A phenylalanine on a short loop between two helices was the landmark of this site on a UspA domain-containing protein from Burkholderiales. Leucines and valines lay around it, with acidic residues farther along the surface. The binder was a nanobody (VHH) of 113 residues. Every structure described here, and every gain, loss or lack of change, was estimated by computation rather than measured.

Target sequence: MTRILVPIEPEEPARTRSAIEQVVRMRRSDRVTVRLLRVQPKVSGHVAMLFSARELLELQLEAGAEDLQYAQRLLDLAGVPYASTVLVGRTAETIAMAARDYGCDRIVFGRDEPGLAGRIFGSLAQQVRQHLGASGDPQVIGS

Starting nanobody: QVQLQESGGGLVQAGGSLRLSCAASGNPSSFPAMGWYRQAPGKEREFVAAITRGGRTNYADSVKGRFTISRDNAKNTVYLQMNSLKPEDTAVYYCASLLRGYWGQGTQVTVSS

The predicted pose of the binder on its target:
Amino acid sequence: MTRILVPIEPEEPARTRSAIEQVVRMRRSDRVTVRLLRVQPKVSGHVAMLFSARELLELQLEAGAEDLQYAQRLLDLAGVPYASTVLVGRTAETIAMAARDYGCDRIVFGRDEPGLAGRIFGSLAQQVRQHLGASGDPQVIGS
Amino acid sequence: QVQLQESGGGLVQAGGSLRLSCAASGNPSSFPAMGWYRQAPGKEREFVAAITRGGRTNYADSVKGRFTISRDNAKNTVYLQMNSLKPEDTAVYYCASLLRGYWGQGTQVTVSS
Repeated sequence: MTRILVPIEPEEPARTRSAIEQVVRMRRSDRVTVRLLRVQPKVSGHVAMLFSARELLELQLEAGAEDLQYAQRLLDLAGVPYASTVLVGRTAETIAMAARDYGCDRIVFGRDEPGLAGRIFGSLAQQVRQHLGASGDPQVIGS
Repeated sequence: QVQLQESGGGLVQAGGSLRLSCAASGNPSSFPAMGWYRQAPGKEREFVAAITRGGRTNYADSVKGRFTISRDNAKNTVYLQMNSLKPEDTAVYYCASLLRGYWGQGTQVTVSS
């Protein structure tokens, strides 16, 4: 049973589609579990003062749940079961920590659109690899 | 791509009214809480009002009772109704997505005495 984490960036729907297609392909050859992850950014101190801690958390979780809907719809259409998680924090660090905490074997990001600018600035996948170190576990797939 | 565009600013006499609009484009999940800020010349940007998707509001003390924030979730648009305007309300007014840190370009409001 291969445990797969799929981090979702809602402003990159093509990357999301690429990641889900890859997970569907993996399921044809292996038994997999799938966990979708959205990491909500931390808010500024001023914004945190406008809301109670409870209300701020509810707003973050609601927004994160909505951020996952496209990926969930793709998995539903493919008949692939999944779990979903919304966390708040620094994106790459939180993805790496979640992969370890859930015991994931693979983190699947999907592919960026080709472009020189993407290669110059580095990718979220590379940032997550840096937080995981040189062990190669979990395996980071995609760019 | 998230984009916030303010409109509705202008010149108005003290005691008058204006209604500002902020059209938001992009993923609706980027706008769970929206706000208005303003910046007068030589001053720091200050909070004016905020509204959640569910309709809960917050106001700066200086505008309570005079300004009303509202939103139309179907149009992804936020409004600021400004009544009983004072010369002290003169500023560039900015729309913001509070949880995601997006800002508009601002719209000028000038209140003459």

Residues were numbered sequentially along each chain, without an antibody numbering scheme. In the starting model, the binder's Ala33 and Thr52 lay against that phenylalanine, the target's Phe51. Framework residues Tyr37 and Phe47 met the target's His46 and Leu50, while Leu98 and Leu99 of CDR3 reached its Val43, Val47, Leu59 and Gln60. The binder's Arg53, Arg56 and Arg100 formed salt bridges with the target's Glu66, Glu55 and Asp67, respectively. All substitutions were made in the binder, and each design was compared with its parent, the best design up to that point.

The first design carried p.Arg53Ile in CDR2, and predicted affinity decreased. Arginine had paired with the target's Glu66, whereas the short, uncharged isoleucine found no stable partner. The binder's Ser29 also lost its contact with the target's Ala63 and its hydrogen bond to Asp67, so the cost may have involved CDR1 as well as the salt bridge.

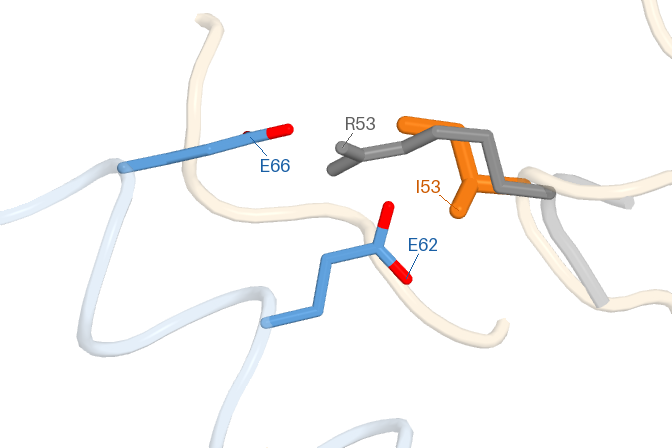
The p.Arg53Ile substitution beside target Glu62 and Glu66, with the old side chain in gray, the new one in orange and the target's residues in blue. Dashes in these pictures mark polar contacts in a single prediction; some don't hold up in repeat predictions, and the text doesn't count them.

With p.Arg100Lys in CDR3, predicted affinity was essentially unchanged. Lysine kept the salt bridge to the target's Asp67 and, like arginine, sat near the similarly charged Arg38. It gave up a hydrogen bond to the target's Gln40 and contact with Pro41, which suggested that these interactions added little for arginine. The parent was retained.

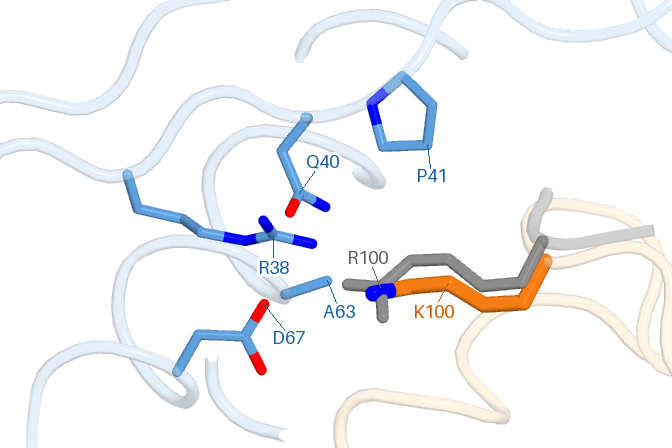
The p.Arg100Lys substitution with target Arg38, Gln40, Pro41, Ala63 and Asp67.

The p.Arg53Tyr substitution was predicted to diminish binding. Tyrosine made no lasting contact in place of the salt bridge to the target's Glu66, and the nanobody shifted its pose. The binder's Gln1, Ser30 and Pro32 picked up contacts with the target's Pro13, Glu66 and Leu59, respectively, but Ser29 lost its hold on Ala63, Glu66 and Asp67. In this parent, both replacements for Arg53 had unsettled CDR1.

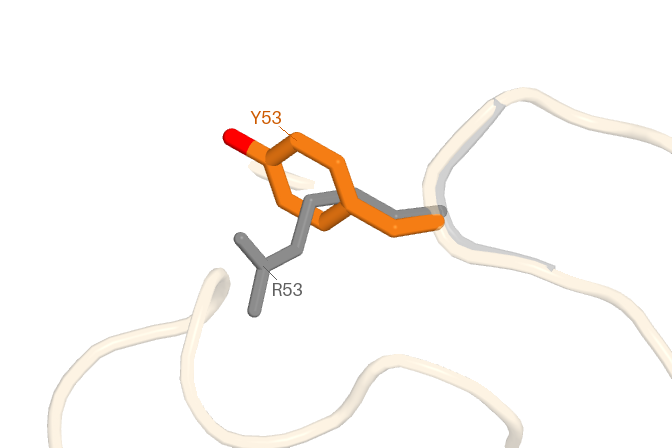
The p.Arg53Tyr substitution, with the old binder superimposed on the new pose and no target residue near enough to be drawn.

Introducing p.Arg56Val in CDR2 left the modelled interface about as good as before, and the substitution was not kept. Arginine had rested against the target's Glu55 and formed a salt bridge with it; valine only grazed that residue. The ion pair therefore appeared dispensable, as can happen when water competes effectively for both charges.

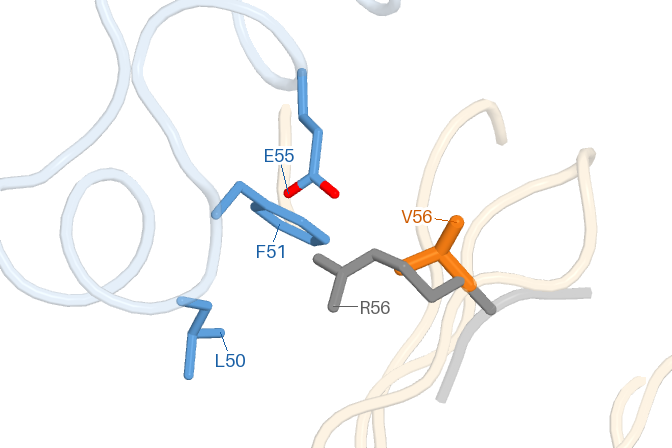
The p.Arg56Val substitution with target Leu50, Phe51 and Glu55.

The modelled interface deteriorated sharply with p.Asn58Gly, also in CDR2. Asparagine had made only slight contact with the target's Leu50, yet without it the nanobody could not be placed reliably. So small a contact did not explain the result. The side chain may have had a polar or structural role that glycine could not fill.

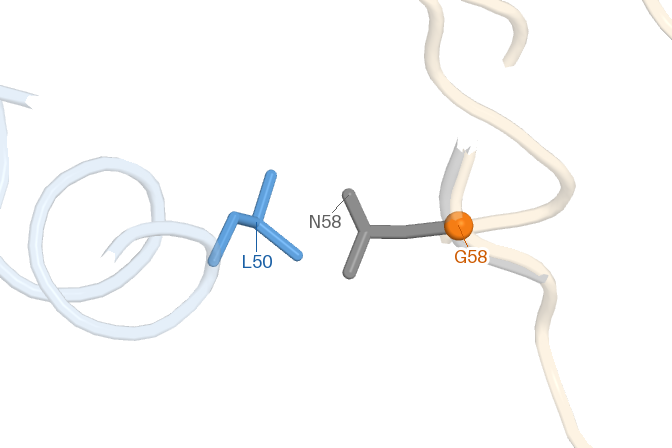
The p.Asn58Gly variant overlaid on the parent's pose, near target Leu50.

One design combined p.Asn27Asp, p.Ser29Tyr and p.Leu99Gln, and its predicted affinity decreased greatly. No dependable binding pose emerged. In the parent, Asn27 had skirted the target's Pro10, Glu11 and Asp67, Ser29 had hydrogen-bonded to Asp67, and Leu99 had nestled against Val43, Leu59 and Gln60. A negative charge near carboxylates, a large ring in place of a small hydroxyl, and an amide on a largely hydrophobic patch were all plausible liabilities, but none could be singled out.

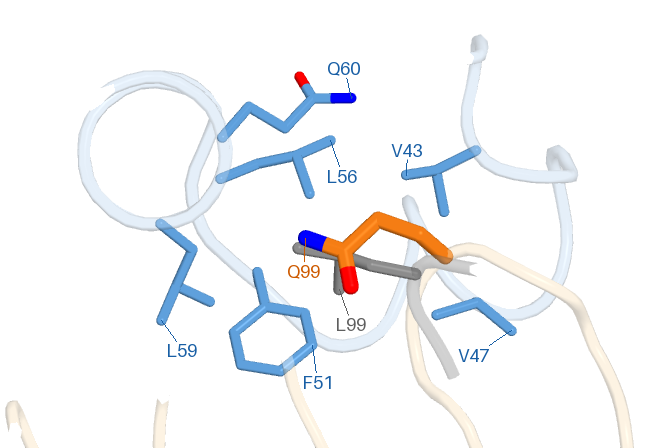
The p.Leu99Gln substitution with target Val43, Val47, Phe51, Leu56, Leu59 and Gln60.

For p.Arg100Trp, the prediction was diminished binding. The indole lay against the target's Arg38, Gln40 and Pro41, but the salt bridge to Asp67 was gone. The binder's Ser29 lost its contacts with the target's Ala63, Glu66 and Asp67, while Ser30 and Pro32 gained contacts with Ala63 and Leu59. The bulky, rigid ring may have been accommodated only at the expense of CDR1.

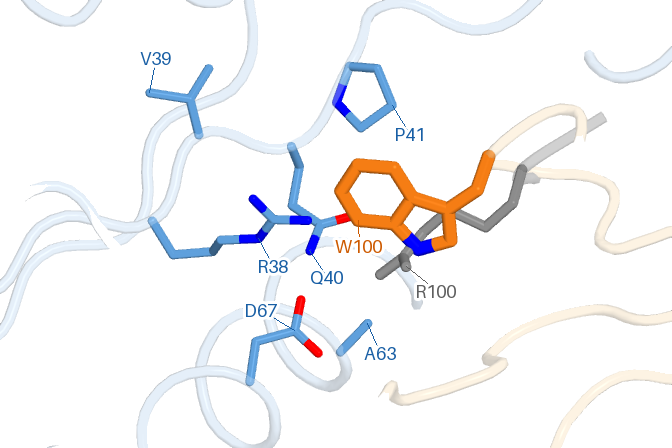
The p.Arg100Trp substitution with target Arg38, Val39, Gln40, Pro41, Ala63 and Asp67.

The p.Leu98Ile substitution in CDR3 had no appreciable effect on predicted affinity. Isoleucine preserved the contact with the target's Val47 and also reached its Leu50. This hydrophobic spot seemed to accept either isomer, and the parent kept its leucine.

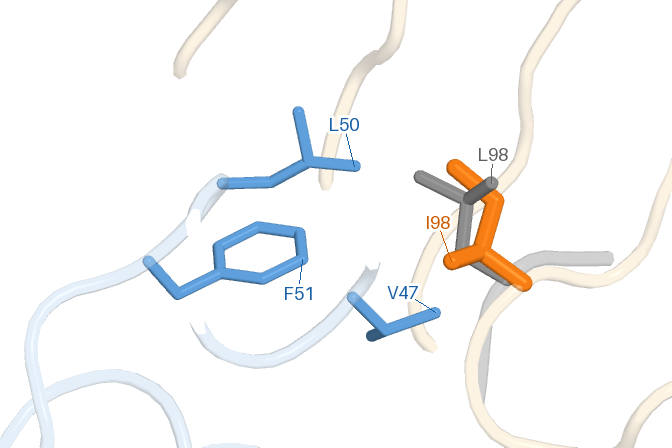
The p.Leu98Ile substitution with target Val47, Leu50 and Phe51.

With p.Asn58Leu, the modelled interface deteriorated severely. As with glycine, the light touch on the target's Leu50 gave way to a complex with no trustworthy pose. Leucine is close to asparagine in size and might have been expected to suit a leucine neighbour. The two results together suggested that the polar amide mattered, beyond the space it filled.

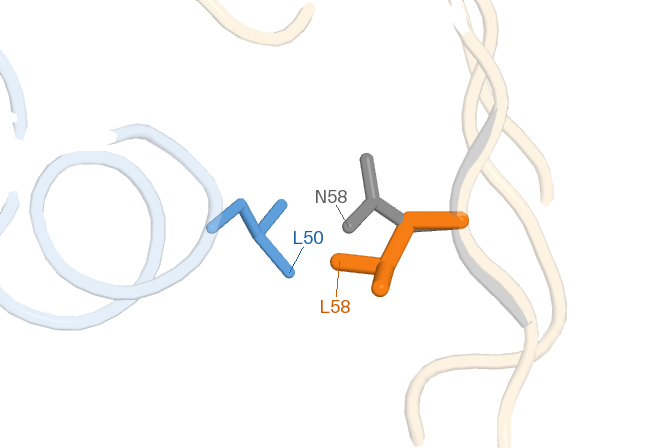
The p.Asn58Leu variant overlaid on the parent's pose, near target Leu50.

The p.Pro32Ala substitution in CDR1 was predicted to boost binding, and this design became the parent. Proline had brushed the target's Leu59 and Ala63; alanine brushed only Leu59, and the binder's Leu99 lost contact with the target's Val43. The contacts thus offered no explanation for the gain. Removing proline's backbone constraint may have let the loop settle more favorably.

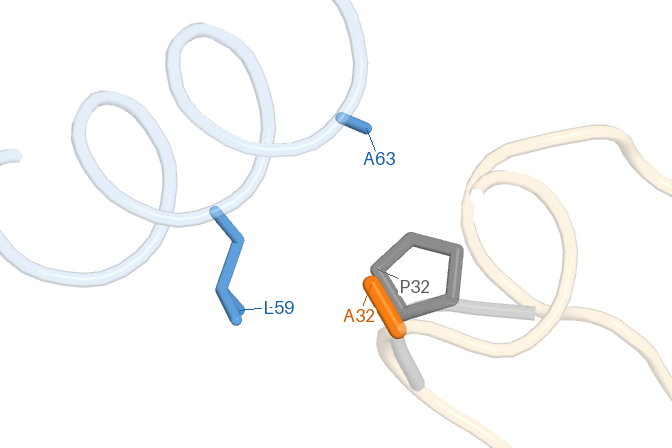
The p.Pro32Ala substitution with target Leu59 and Ala63.

When p.Arg100Met was added, predicted affinity increased, and the substitution was carried forward. Methionine gave up arginine's bonds to the target's Gln40 and Asp67, but rested against Pro41 and placed no positive charge beside Arg38. The binder's Asn27 now hydrogen-bonded to the target's Asp67 and Val2 reached Glu11, although Ser29 lost contact with Ala63. A slim, neutral chain probably relieved the repulsion that lysine had retained without imposing tryptophan's bulk, though both of those had been tried in the earlier parent.

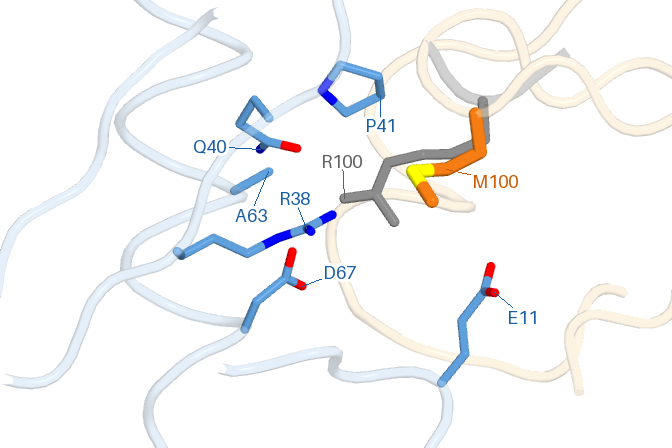
The p.Arg100Met substitution with target Glu11, Arg38, Gln40, Pro41, Ala63 and Asp67.

A design bearing p.Ala50Glu in CDR2 was predicted to diminish binding greatly. The binder's alanine had sat at the fringe of the target's Leu50 and Phe51. Glutamate pressed against Phe51, presumably putting a carboxylate where it was poorly hydrated and had no countercharge. The binder's Asn27 also lost its hold on the target's Asp67, and Phe47 its contact with His46.

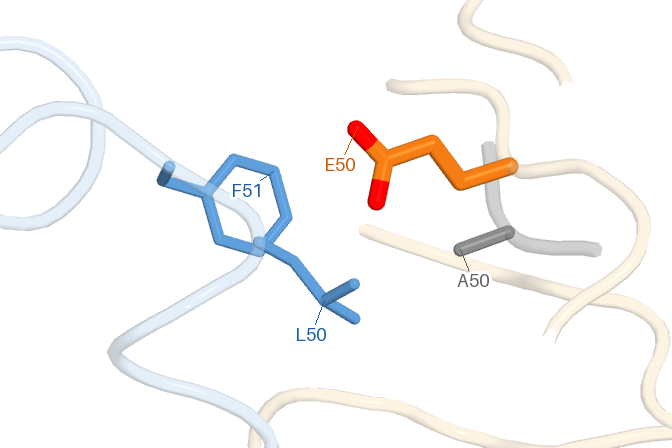
The p.Ala50Glu substitution in the binder, with target Leu50 and Phe51.

Together, p.Pro28His, p.Ser29Gln and p.Leu99Val caused a large decrease in predicted affinity. Pro28 had lain against the target's Glu66 and Asp67, while histidine merely grazed Pro10. Ser29 had hydrogen-bonded to the target's Gln40 and Asp67, with a backbone bond to Asp67 as well, and glutamine kept none of this. At position 99, valine held the target's Gln60 but exchanged Leu59 for Val43. The binder's Ala32 moved against Leu59, while Val2 and Asn27 lost contacts. The unravelling of the CDR1 network was a likely cause, though no single substitution could be blamed.

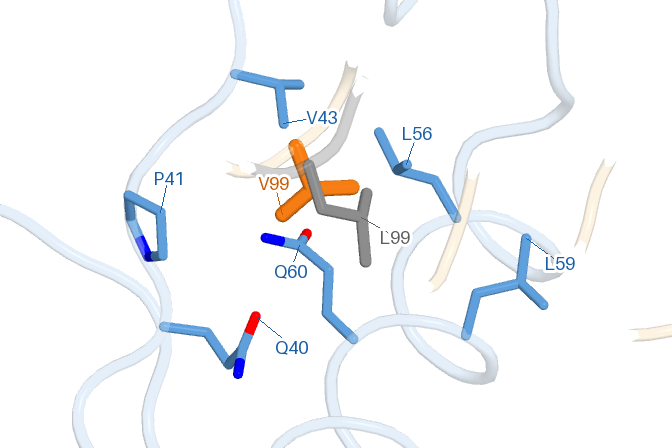
The p.Leu99Val substitution with target Gln40, Pro41, Val43, Leu56, Leu59 and Gln60.

Predicted affinity held roughly steady with p.Tyr102Lys in CDR3, so the parent stood. Tyrosine had contacted and hydrogen-bonded to the target's Glu11, but lysine formed no persistent interaction despite its complementary charge. The binder's Gln1 gained a main-chain hydrogen bond with Glu11, perhaps in compensation, and Met100 lost contact with the target's Pro41.

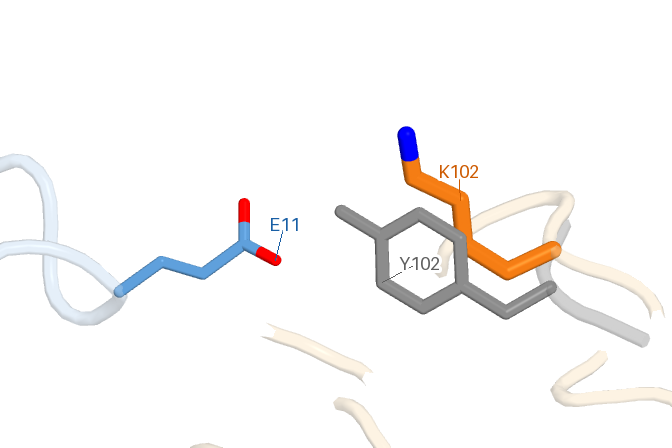
The p.Tyr102Lys substitution with target Glu11.

The combination of p.Phe31Leu, p.Arg53Ile and p.Arg56Tyr improved the modelled interface and gave a new parent. Position 31 had no regular target contact before or after. Ile53 surrendered arginine's contact with the target's Leu59 and its salt bridge to Glu66. Tyr56 left the target's Glu55, leaning instead on Phe51 and hydrogen-bonding to the backbone of Leu50. The binder's Val2 and Leu98 lost contacts with the target's Glu11 and Phe51, respectively. Tyrosine's ring and hydroxyl offered an attractive explanation, but that substitution was never tested alone. Since p.Arg53Ile had been unfavorable in the starting design, its cost was either outweighed here or dependent on its surroundings.

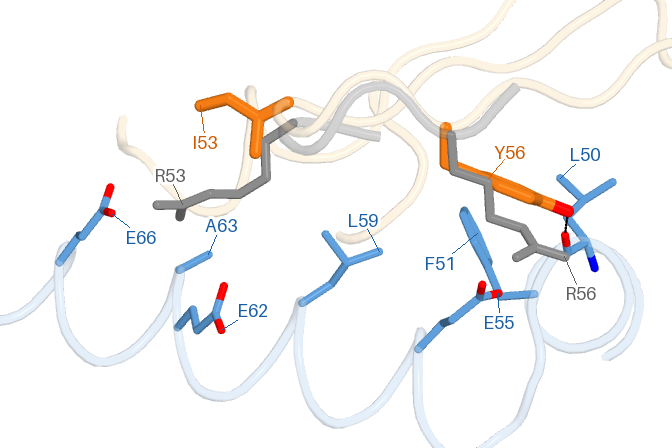
The p.Arg56Tyr and p.Arg53Ile substitutions with target Leu50, Phe51, Glu55, Leu59, Glu62, Ala63 and Glu66.

With p.Leu99Glu, predicted affinity decreased steeply. Leucine had fitted against the target's Leu59 and Gln60, and the glutamate variant yielded no credible pose. Burying a charge on this largely nonpolar surface was probably too costly. The result agreed with the earlier designs containing glutamine or valine here, and this time the position was changed in isolation.

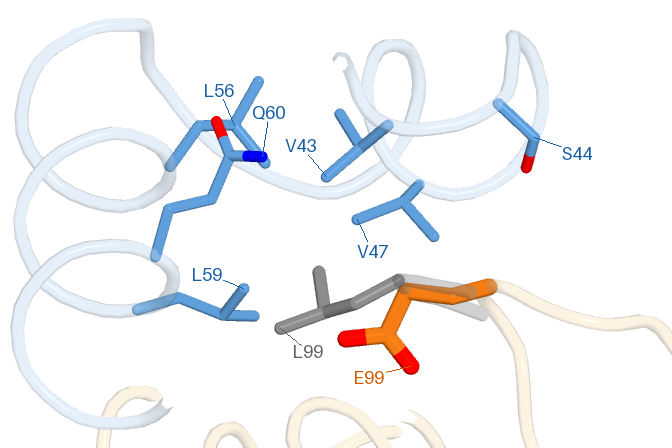
The p.Leu99Glu substitution with target Val43, Ser44, Val47, Leu56, Leu59 and Gln60.

The best design overall carried p.Phe31Leu, p.Pro32Ala, p.Arg53Ile, p.Arg56Tyr and p.Arg100Met. Its interface was modelled with confidence, and its predicted affinity was far higher than that of the starting nanobody.

Final nanobody: QVQLQESGGGLVQAGGSLRLSCAASGNPSSLAAMGWYRQAPGKEREFVAAITIGGYTNYADSVKGRFTISRDNAKNTVYLQMNSLKPEDTAVYYCASLLMGYWGQGTQVTVSS

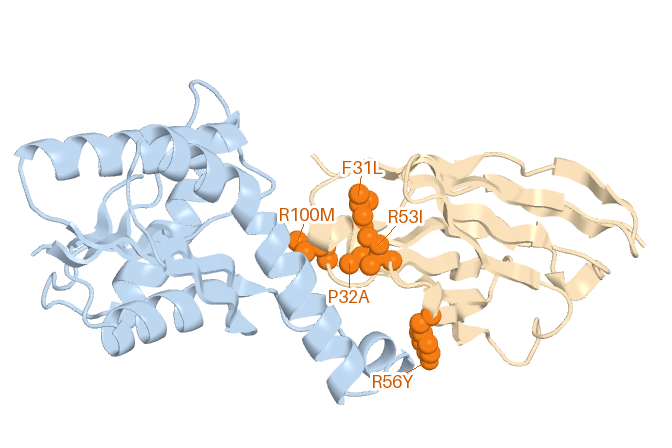
The whole final complex, with the target in pale blue, the binder in pale orange and the side chains that differ from the start as orange spheres.

For this target, the predictions favored nonpolar contacts supported by uncharged hydrogen-bonding groups. The binder's Leu99 covered the target's Leu59 and Gln60, and either leucine or isoleucine at position 98 served for Val47. Binder residues Tyr37, Phe47, Thr52 and Tyr56 lined the target's His46, Leu50 and Phe51, although the first three were never varied. Asparagine was preferred at binder position 58, where in the final model it hydrogen-bonded to the backbone of the target's Leu50. In CDR1, Asn27, Pro28 and Ser29 gathered around the target's Asp67, and alanine was favored over proline at position 32. A flexible, neutral methionine suited position 100, beside the target's Pro41 and Arg38, while position 102 accepted tyrosine or lysine.

The predictions disfavored glutamate at binder positions 50 and 99, glycine or leucine at 58 and tryptophan at 100, as well as both combinations that enlarged Ser29 and replaced Leu99. Replacing Arg53 on its own was also unfavorable in the starting design. Even so, the best design kept none of the original salt bridges, suggesting that the target's acidic residues did not need to be matched with positive charges.